Client: The target is a DUF3168 domain-containing protein from an unclassified Erysipelothrix: MRSEIRNILLTLTPNVFQDYPNKEEDYPCLVFGVSYTATTTHDGLGYFDVSLRVEIYASTSEERSELEMEVITTFVNQGWINDSNTELPHPDYYRQNLMFSTIK

The starting design is an 87-residue minibinder: DEEELRRFYTPEERVEHDRLARLYQFNQQHLERVTAEIAQMRPGSRRSRYYEVLRQLAARNVRRAERAFEEFRQQANAEARARRRAA

Backbone model:
């Protein structure tokens, strides 16, 4: 799962990191995280709600906006649901937080 | 009637039924949200055009989820009816 997500994101930018950005990374970059929530049924066997977080770090508003739409379109095309899309203000650079979900 | 037939599903079939139903519901809700977001945008804007592409993808995903759920139910219901006849 995580390697598949990394490979998808690498088609959009060469700078892809898991969980946390590198302090000296070049912008633009994408940071991702994956979490799983098991859903059990009455029969004990269940399925997983999968949550994907993608953060965008960019030097310009235009870069952020282009990556925002590329990431959203890419993952929705793969069948993910975009749960939220939040601009994160910062004085020195441009950030976006994107949340996606699917059921496995 | 269909609810009665689900009593003859195997545990695996019940899990798959719930998974596909939830996935279909998730895709429907997503399409509704994207559609509502477009309604709040300036017609013809760049963002509106991007979101229209997104709406088309979300609609396709609803159709895929619906078809998968229907195909599953057709097969699972046929097997459940056979189990009911054998019981």
């Amino acid at each position: 799962m995580r390697s598949e997500i990394r490979n998808i994101l690498l088609t959009l930018t060469p700078n892809v990191f898991q969980d946390y950005p590198n302090k000296e990374e070049d912008y633009p970059c994408l940071v991702f995280g994956v979490s799983y929530t098991a859903t059990t049924t009455h029969d004990g066997l269940g399925y997983f709600d999968v949550s994907l977080r993608v953060e965008i770090y960019a030097s310009t508003s235009e870069e952020r906006s282009e990556l925002e739409m590329e990431v959203i379109t890419t993952f929705v095309n793969q069948g993910w649901i975009n749960d939220s899309n939040t601009e994160l203000p910062h004085p020195d650079y441009y950030r976006q937080n994107l949340m996606f979900s699917t059921i496995k | 009637d269909e609810e009665e037939l689900r009593r003859f599903y195997t545990p695996e079939e019940r899990v798959e039924h719930d998974r596909l139903a939830r996935l279909y519901q998730f895709n429907q809700q997503h399409l509704e949200r994207v559609t509502a977001e477009i309604a709040q945008m300036r017609p013809g804007s760049r963002r509106s055009r991007y979101y229209e592409v997104l709406r088309q993808l979300a609609a396709r995903n609803v159709r895929r989820a619906e078809r998968a759920f229907e195909e599953f139910r057709q097969q699972a219901n046929a097997e459940a009816r056979a189990r009911r006849r054998a019981a």

How does it sit?

Consultant: Binder helix 2 runs across target L45, Y47, I103 and I81, while helix 3 covers target M69, I72, V76 and N77. Every structure and outcome here is a computed prediction, not a laboratory measurement.

Client: Binder R19 lies against target Y47 and I103, L23 against I103, and L57 against N77. Does R19V+L23Y+L57A improve or worsen binding?

Consultant: It greatly worsens predicted binding, and the candidate has no reliable pose. Shortening R19 and L57 may remove support from both helices.

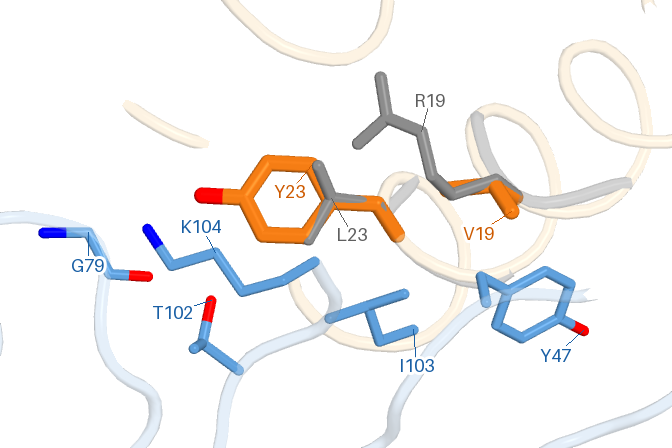
R19V and L23Y overlaid on the earlier pose near target Y47, G79 and I103, with old side chains gray, new ones orange and target residues blue. Dashes in these pictures mark polar contacts in a single prediction; the description keeps to bonds found in a majority of the models.

Client: Binder R6, Q29 and E70 make no lasting target contact. Is binding lost with R6Q+Q29R+E70Q?

Consultant: No, a large gain is predicted, and this becomes the baseline. The new residues also stay off the target, but binder V15 and D18 now meet target Y47. The effect seems indirect, with no clear cause.

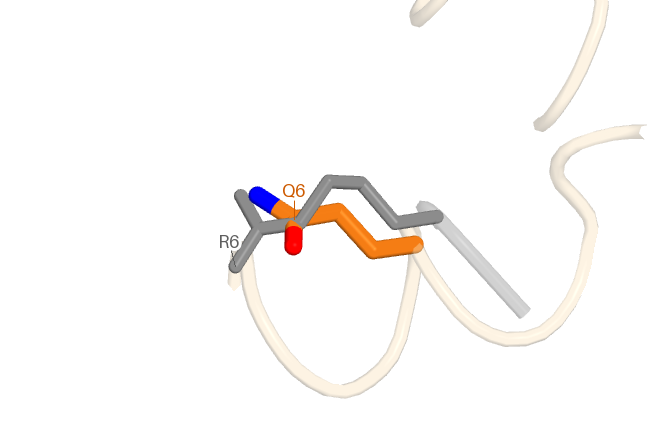
R6Q, with no target residue near enough to show.

Client: Binder E12 touches target L45, Y51 hydrogen-bonds to N85, and L57 touches N77. Does E12R+Y51N+L57G leave affinity intact?

Consultant: No, predicted affinity drops sharply, with no dependable placement. Glycine removes a contacting side chain and may loosen helix 3, though the other substitutions could contribute.

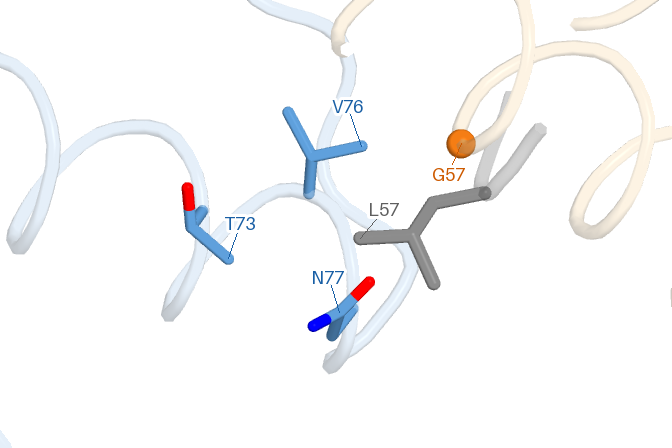
L57G beside target T73, V76 and N77.

Client: Binder R46 grazes target E66, and N61 hydrogen-bonds to the backbone of target V76. Is R46Y+N61D tolerated?

Consultant: No, much of the predicted affinity is lost, and the pose is uncertain. Aspartate lacks asparagine's donor for a backbone carbonyl, a plausible but unisolated cause.

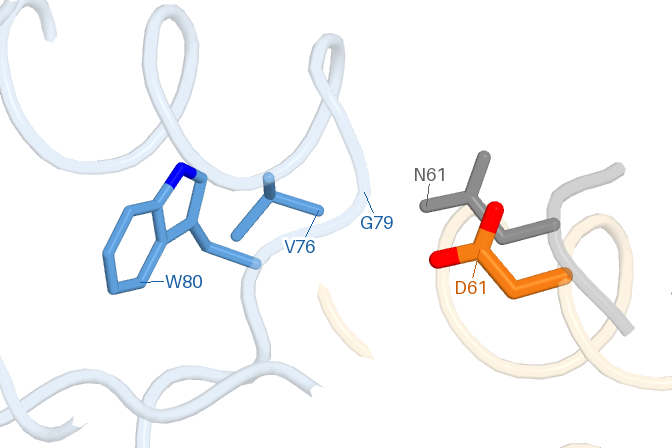
N61D near target V76, G79 and W80.

Client: Binder R22 pairs with target D49 and touches Y47 and I103. Binder F26 covers target I81 and I103, while N61 bonds to V76. What is your estimate for R22Q+F26H+N61Y?

Consultant: Binding is expected to be severely impaired, and no convincing pose emerges. Giving up a salt bridge and a backbone hydrogen bond together may be too costly.

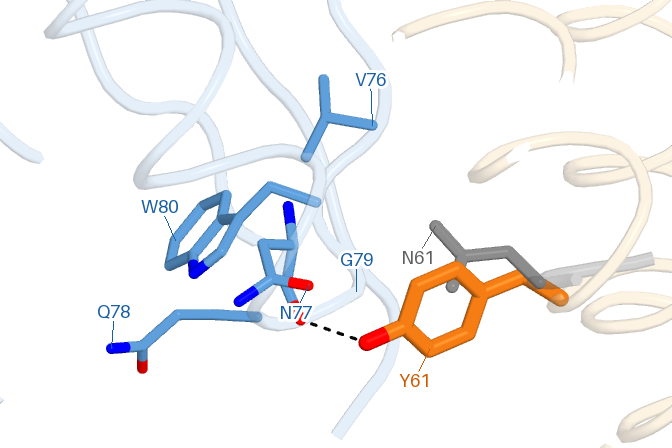
N61Y near target V76, N77 and W80.

Client: Binder L23 touches target I103, Y50 contacts M69 and hydrogen-bonds to its backbone and T73, and A58 grazes V76. Could L23F+Y50N+A58L boost binding?

Consultant: No, predicted binding falls steeply. Binder F23 reaches target I81, T102 and I103, and L58 meets V76, but N50 only touches M69. Binder D18 and R22 lose packing against target Y47, and H30 against V76, so added bulk may displace helix 2.

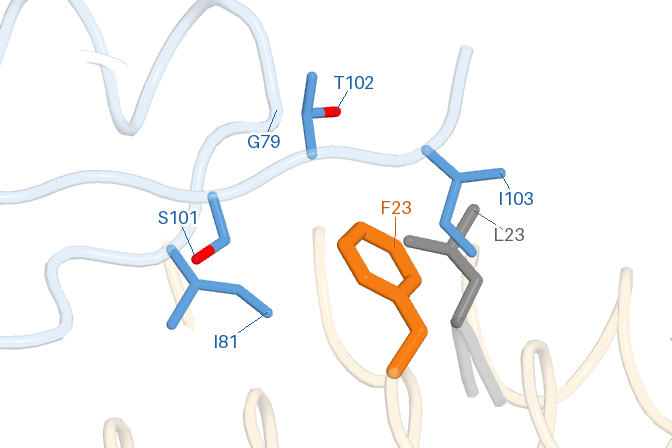
L23F near target I81, T102 and I103.

Client: Binder L23, N27 and L57 touch target I103, I81 and N77, respectively. Does L23I+N27H+L57I improve or worsen binding?

Consultant: It worsens predicted binding. Binder I23 keeps target I103, H27 shifts to G79, and I57 adds V76. Binder V15 and D18 lose target Y47, which may outweigh that addition.

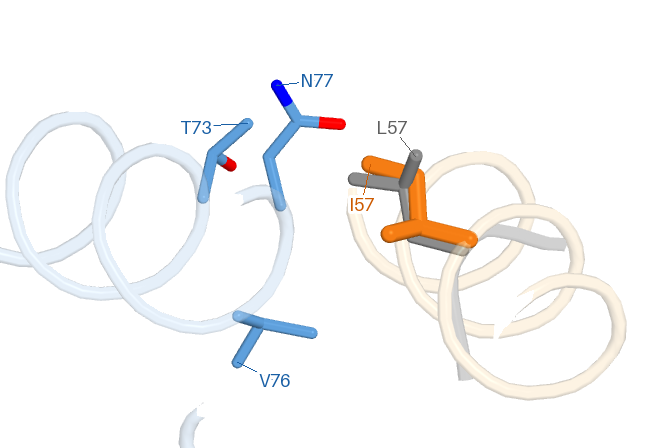
L57I beside target T73, V76 and N77.

Client: Binder F26 covers target I81 and I103, and Y50 hydrogen-bonds to M69 and T73. Is binding lost with F26A+Y50F?

Consultant: No, predicted binding improves, making this the baseline. Binder A26 only brushes target I81, F50 rests on M69 and I72, and R19 gains a hydrogen bond to the I103 backbone. Phenylalanine may suit that nonpolar patch, or alanine may let helix 2 settle; the credit cannot be divided.

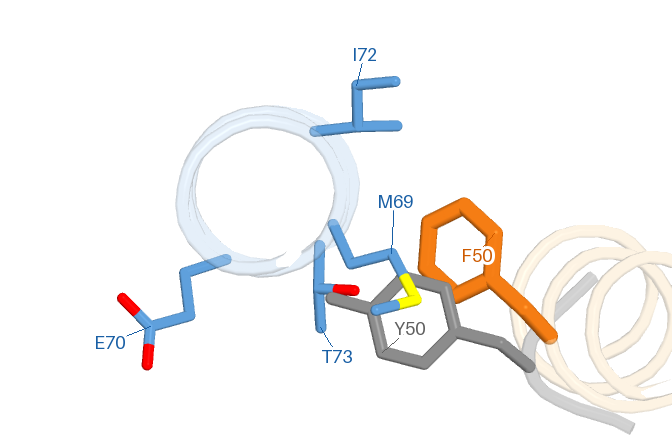
Y50F near target M69, I72 and T73.

Client: Binder R19 contacts target Y47, I103 and K104, R33 bonds to the N82 backbone, and F50 covers M69 and I72. Does R19S+R33Y+F50L leave affinity intact?

Consultant: No, modelled affinity drops heavily, without a trustworthy pose. Losing both arginines' long reach to the target backbone may be responsible.

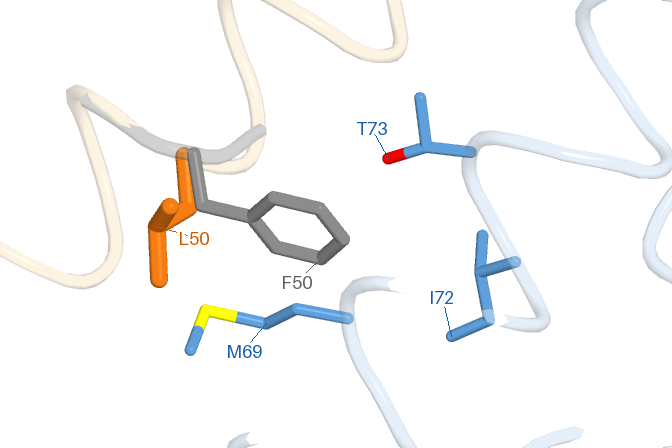
F50L overlaid on the earlier pose near target M69, I72 and T73.

Client: Binder A21 and E37 have no steady contacts, while F50 covers target M69 and I72. Is A21G+E37S+F50L tolerated?

Consultant: Yes, predicted affinity is about unchanged, and the baseline stays. Binder L50 keeps only target M69 and V15 loses L45, but R33 pairs with D83 and Y51 meets M69. This points to R19S, R33Y or both as the previous candidate's problem.

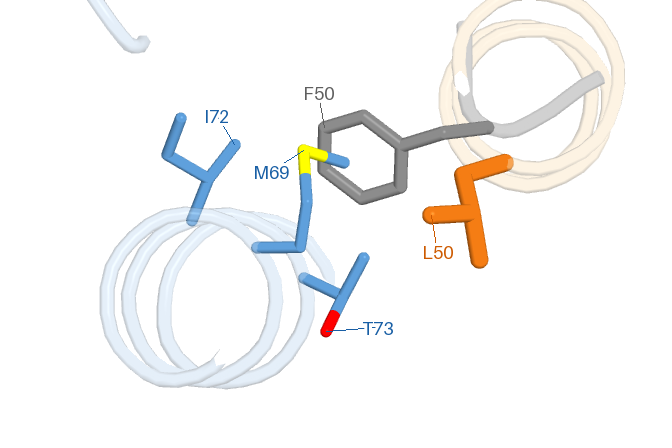
F50L beside target M69, I72 and T73.

Client: Binder D18 hydrogen-bonds to target Y47, and A26 brushes I81. Binder H30 touches target V76, I81 and N82, bonding to the N82 backbone. Does D18I+A26I+H30Y improve, impair or maintain binding?

Consultant: It maintains predicted binding, so the baseline stands. Binder I18 and Y30 keep the packing without the hydrogen bonds, and I26 reaches target I81 and I103. Binder R19 loses its backbone bond, and L23 and N27 their contacts. New nonpolar packing may offset those losses.

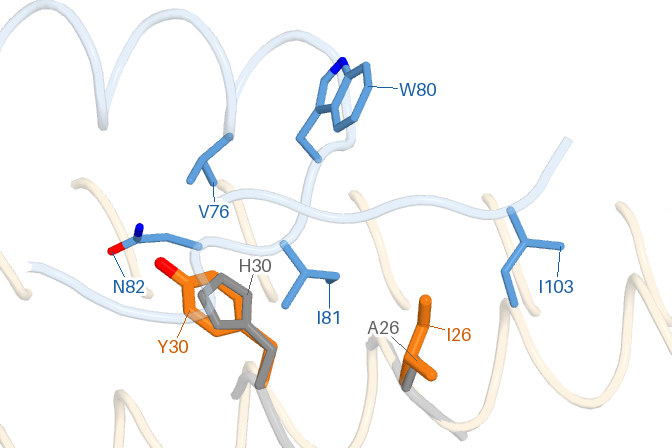
H30Y and A26I near target V76, I81, N82 and I103.

Client: Binder P11 skims target D43 and L45, H30 contacts V76, I81 and N82, and R60 hydrogen-bonds to N77. Could P11H+H30I+R60S boost binding?

Consultant: No, a large reduction is predicted, with the pose unresolved. Isoleucine may fit poorly where flat rings do, and serine is probably too short to reach target N77.

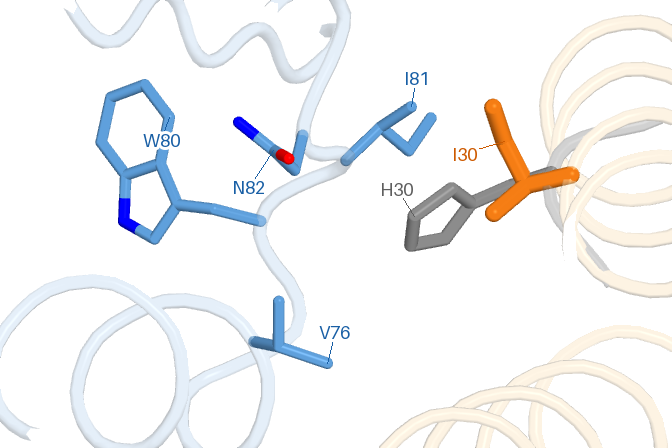
H30I near target V76, I81 and N82.

Client: Binder R19 lies along target Y47, I103 and K104, bonding to the I103 backbone, while R46 skims E66 and M69. Does R19L+R46P improve or worsen binding?

Consultant: It worsens predicted binding. Binder L19 keeps target Y47 and I103 but loses K104 and the bond. Binder P46 has no steady contact, and D18 loses its hydrogen bond to target Y47. Packing alone may not replace arginine, though proline could also disturb helix 3.

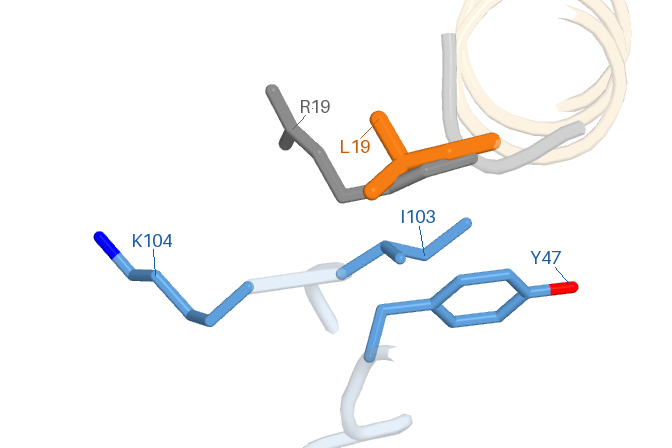
R19L beside target Y47, I103 and K104.

Client: Binder L23 touches target I103, R47 pairs with E68, and R64 grazes N77. Is binding lost with L23Y+R47K+R64I?

Consultant: No, predicted binding is preserved, and the baseline stays. Binder Y23 hydrogen-bonds to the target G79 backbone and L57 gains T73, while binder K47 and I64 sit free and R19 loses its backbone bond. The salt bridge looks dispensable here, and L23Y alone probably doesn't explain the first candidate.

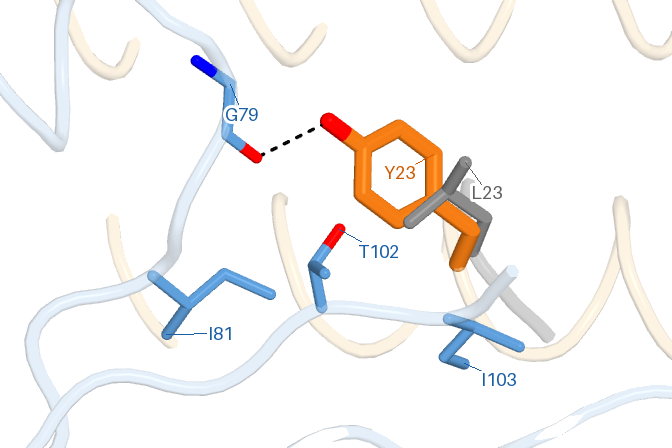
L23Y near target G79, I81 and I103.

Client: Binder L23 touches target I103, while R33 and N61 bond to the backbone at target N82 and V76. Does L23V+R33H+N61D leave affinity intact?

Consultant: No, predicted affinity falls sharply, with no settled pose. Both backbone bonds are probably lost. N61D is again suspect, though never seen alone.

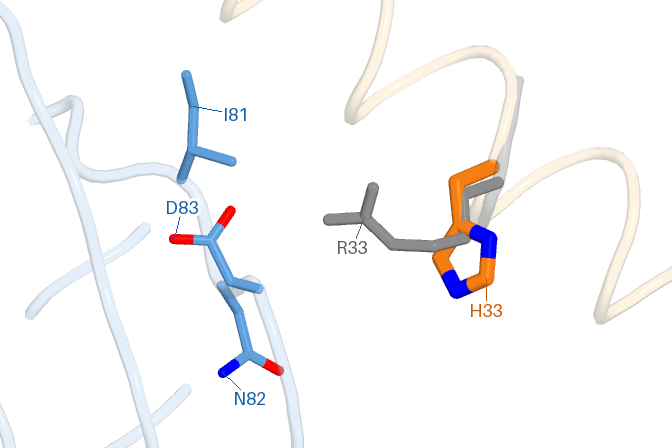
R33H overlaid on the earlier pose near target I81, N82 and D83.

Client: Binder R19 and R22 both contact target Y47 and I103, R22 pairs with D49, and N61 bonds to V76. Is R19T+R22Y+N61Q tolerated?

Consultant: No, a large affinity loss is predicted, and placement is unreliable. Removing both arginines probably dismantles the network around target Y47, and glutamine's extra length may add a mismatch.

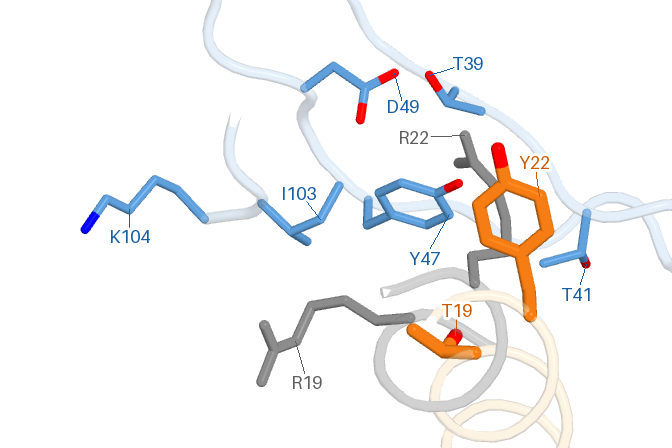
R22Y and R19T near target Y47, D49 and I103.

Client: Which design is best overall?

Consultant: The one carrying R6Q+Q29R+E70Q and F26A+Y50F. Its interface is confidently modelled, and its predicted binding is far better than the start's: DEEELQRFYTPEERVEHDRLARLYQANQRHLERVTAEIAQMRPGSRRSRFYEVLRQLAARNVRRAERAFQEFRQQANAEARARRRAA

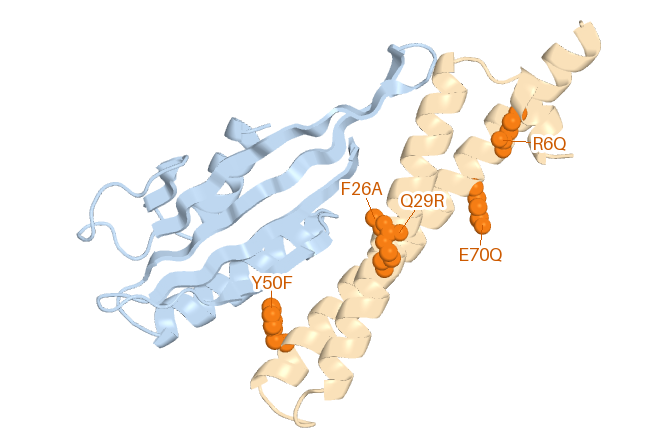
The final complex, with the target pale blue, the binder pale orange and the substituted side chains as orange spheres.

Client: What does this target want from a binder?

Consultant: The predictions favor nonpolar packing bordered by hydrogen bonds, often to the target's backbone. On binder helix 2, that means V15 and D18 against target Y47, long arginines at 19 and 22 across target Y47, I103 and D49, a ring at 30 over target V76 and I81, and R33 reaching target N82.

On helix 3, they favor phenylalanine or leucine at 50 against target M69, L54 and L57 along target I72, V76 and N77, and the donors R60 and N61 bonding to target N77 and V76. Binder position 26 can be small, and 23 can accept tyrosine.

They discourage replacing binder R19, R22, R33, R60 or N61, shrinking L57, or adding bulk at 23 and 58 together. Each warning is an inference from combined substitutions.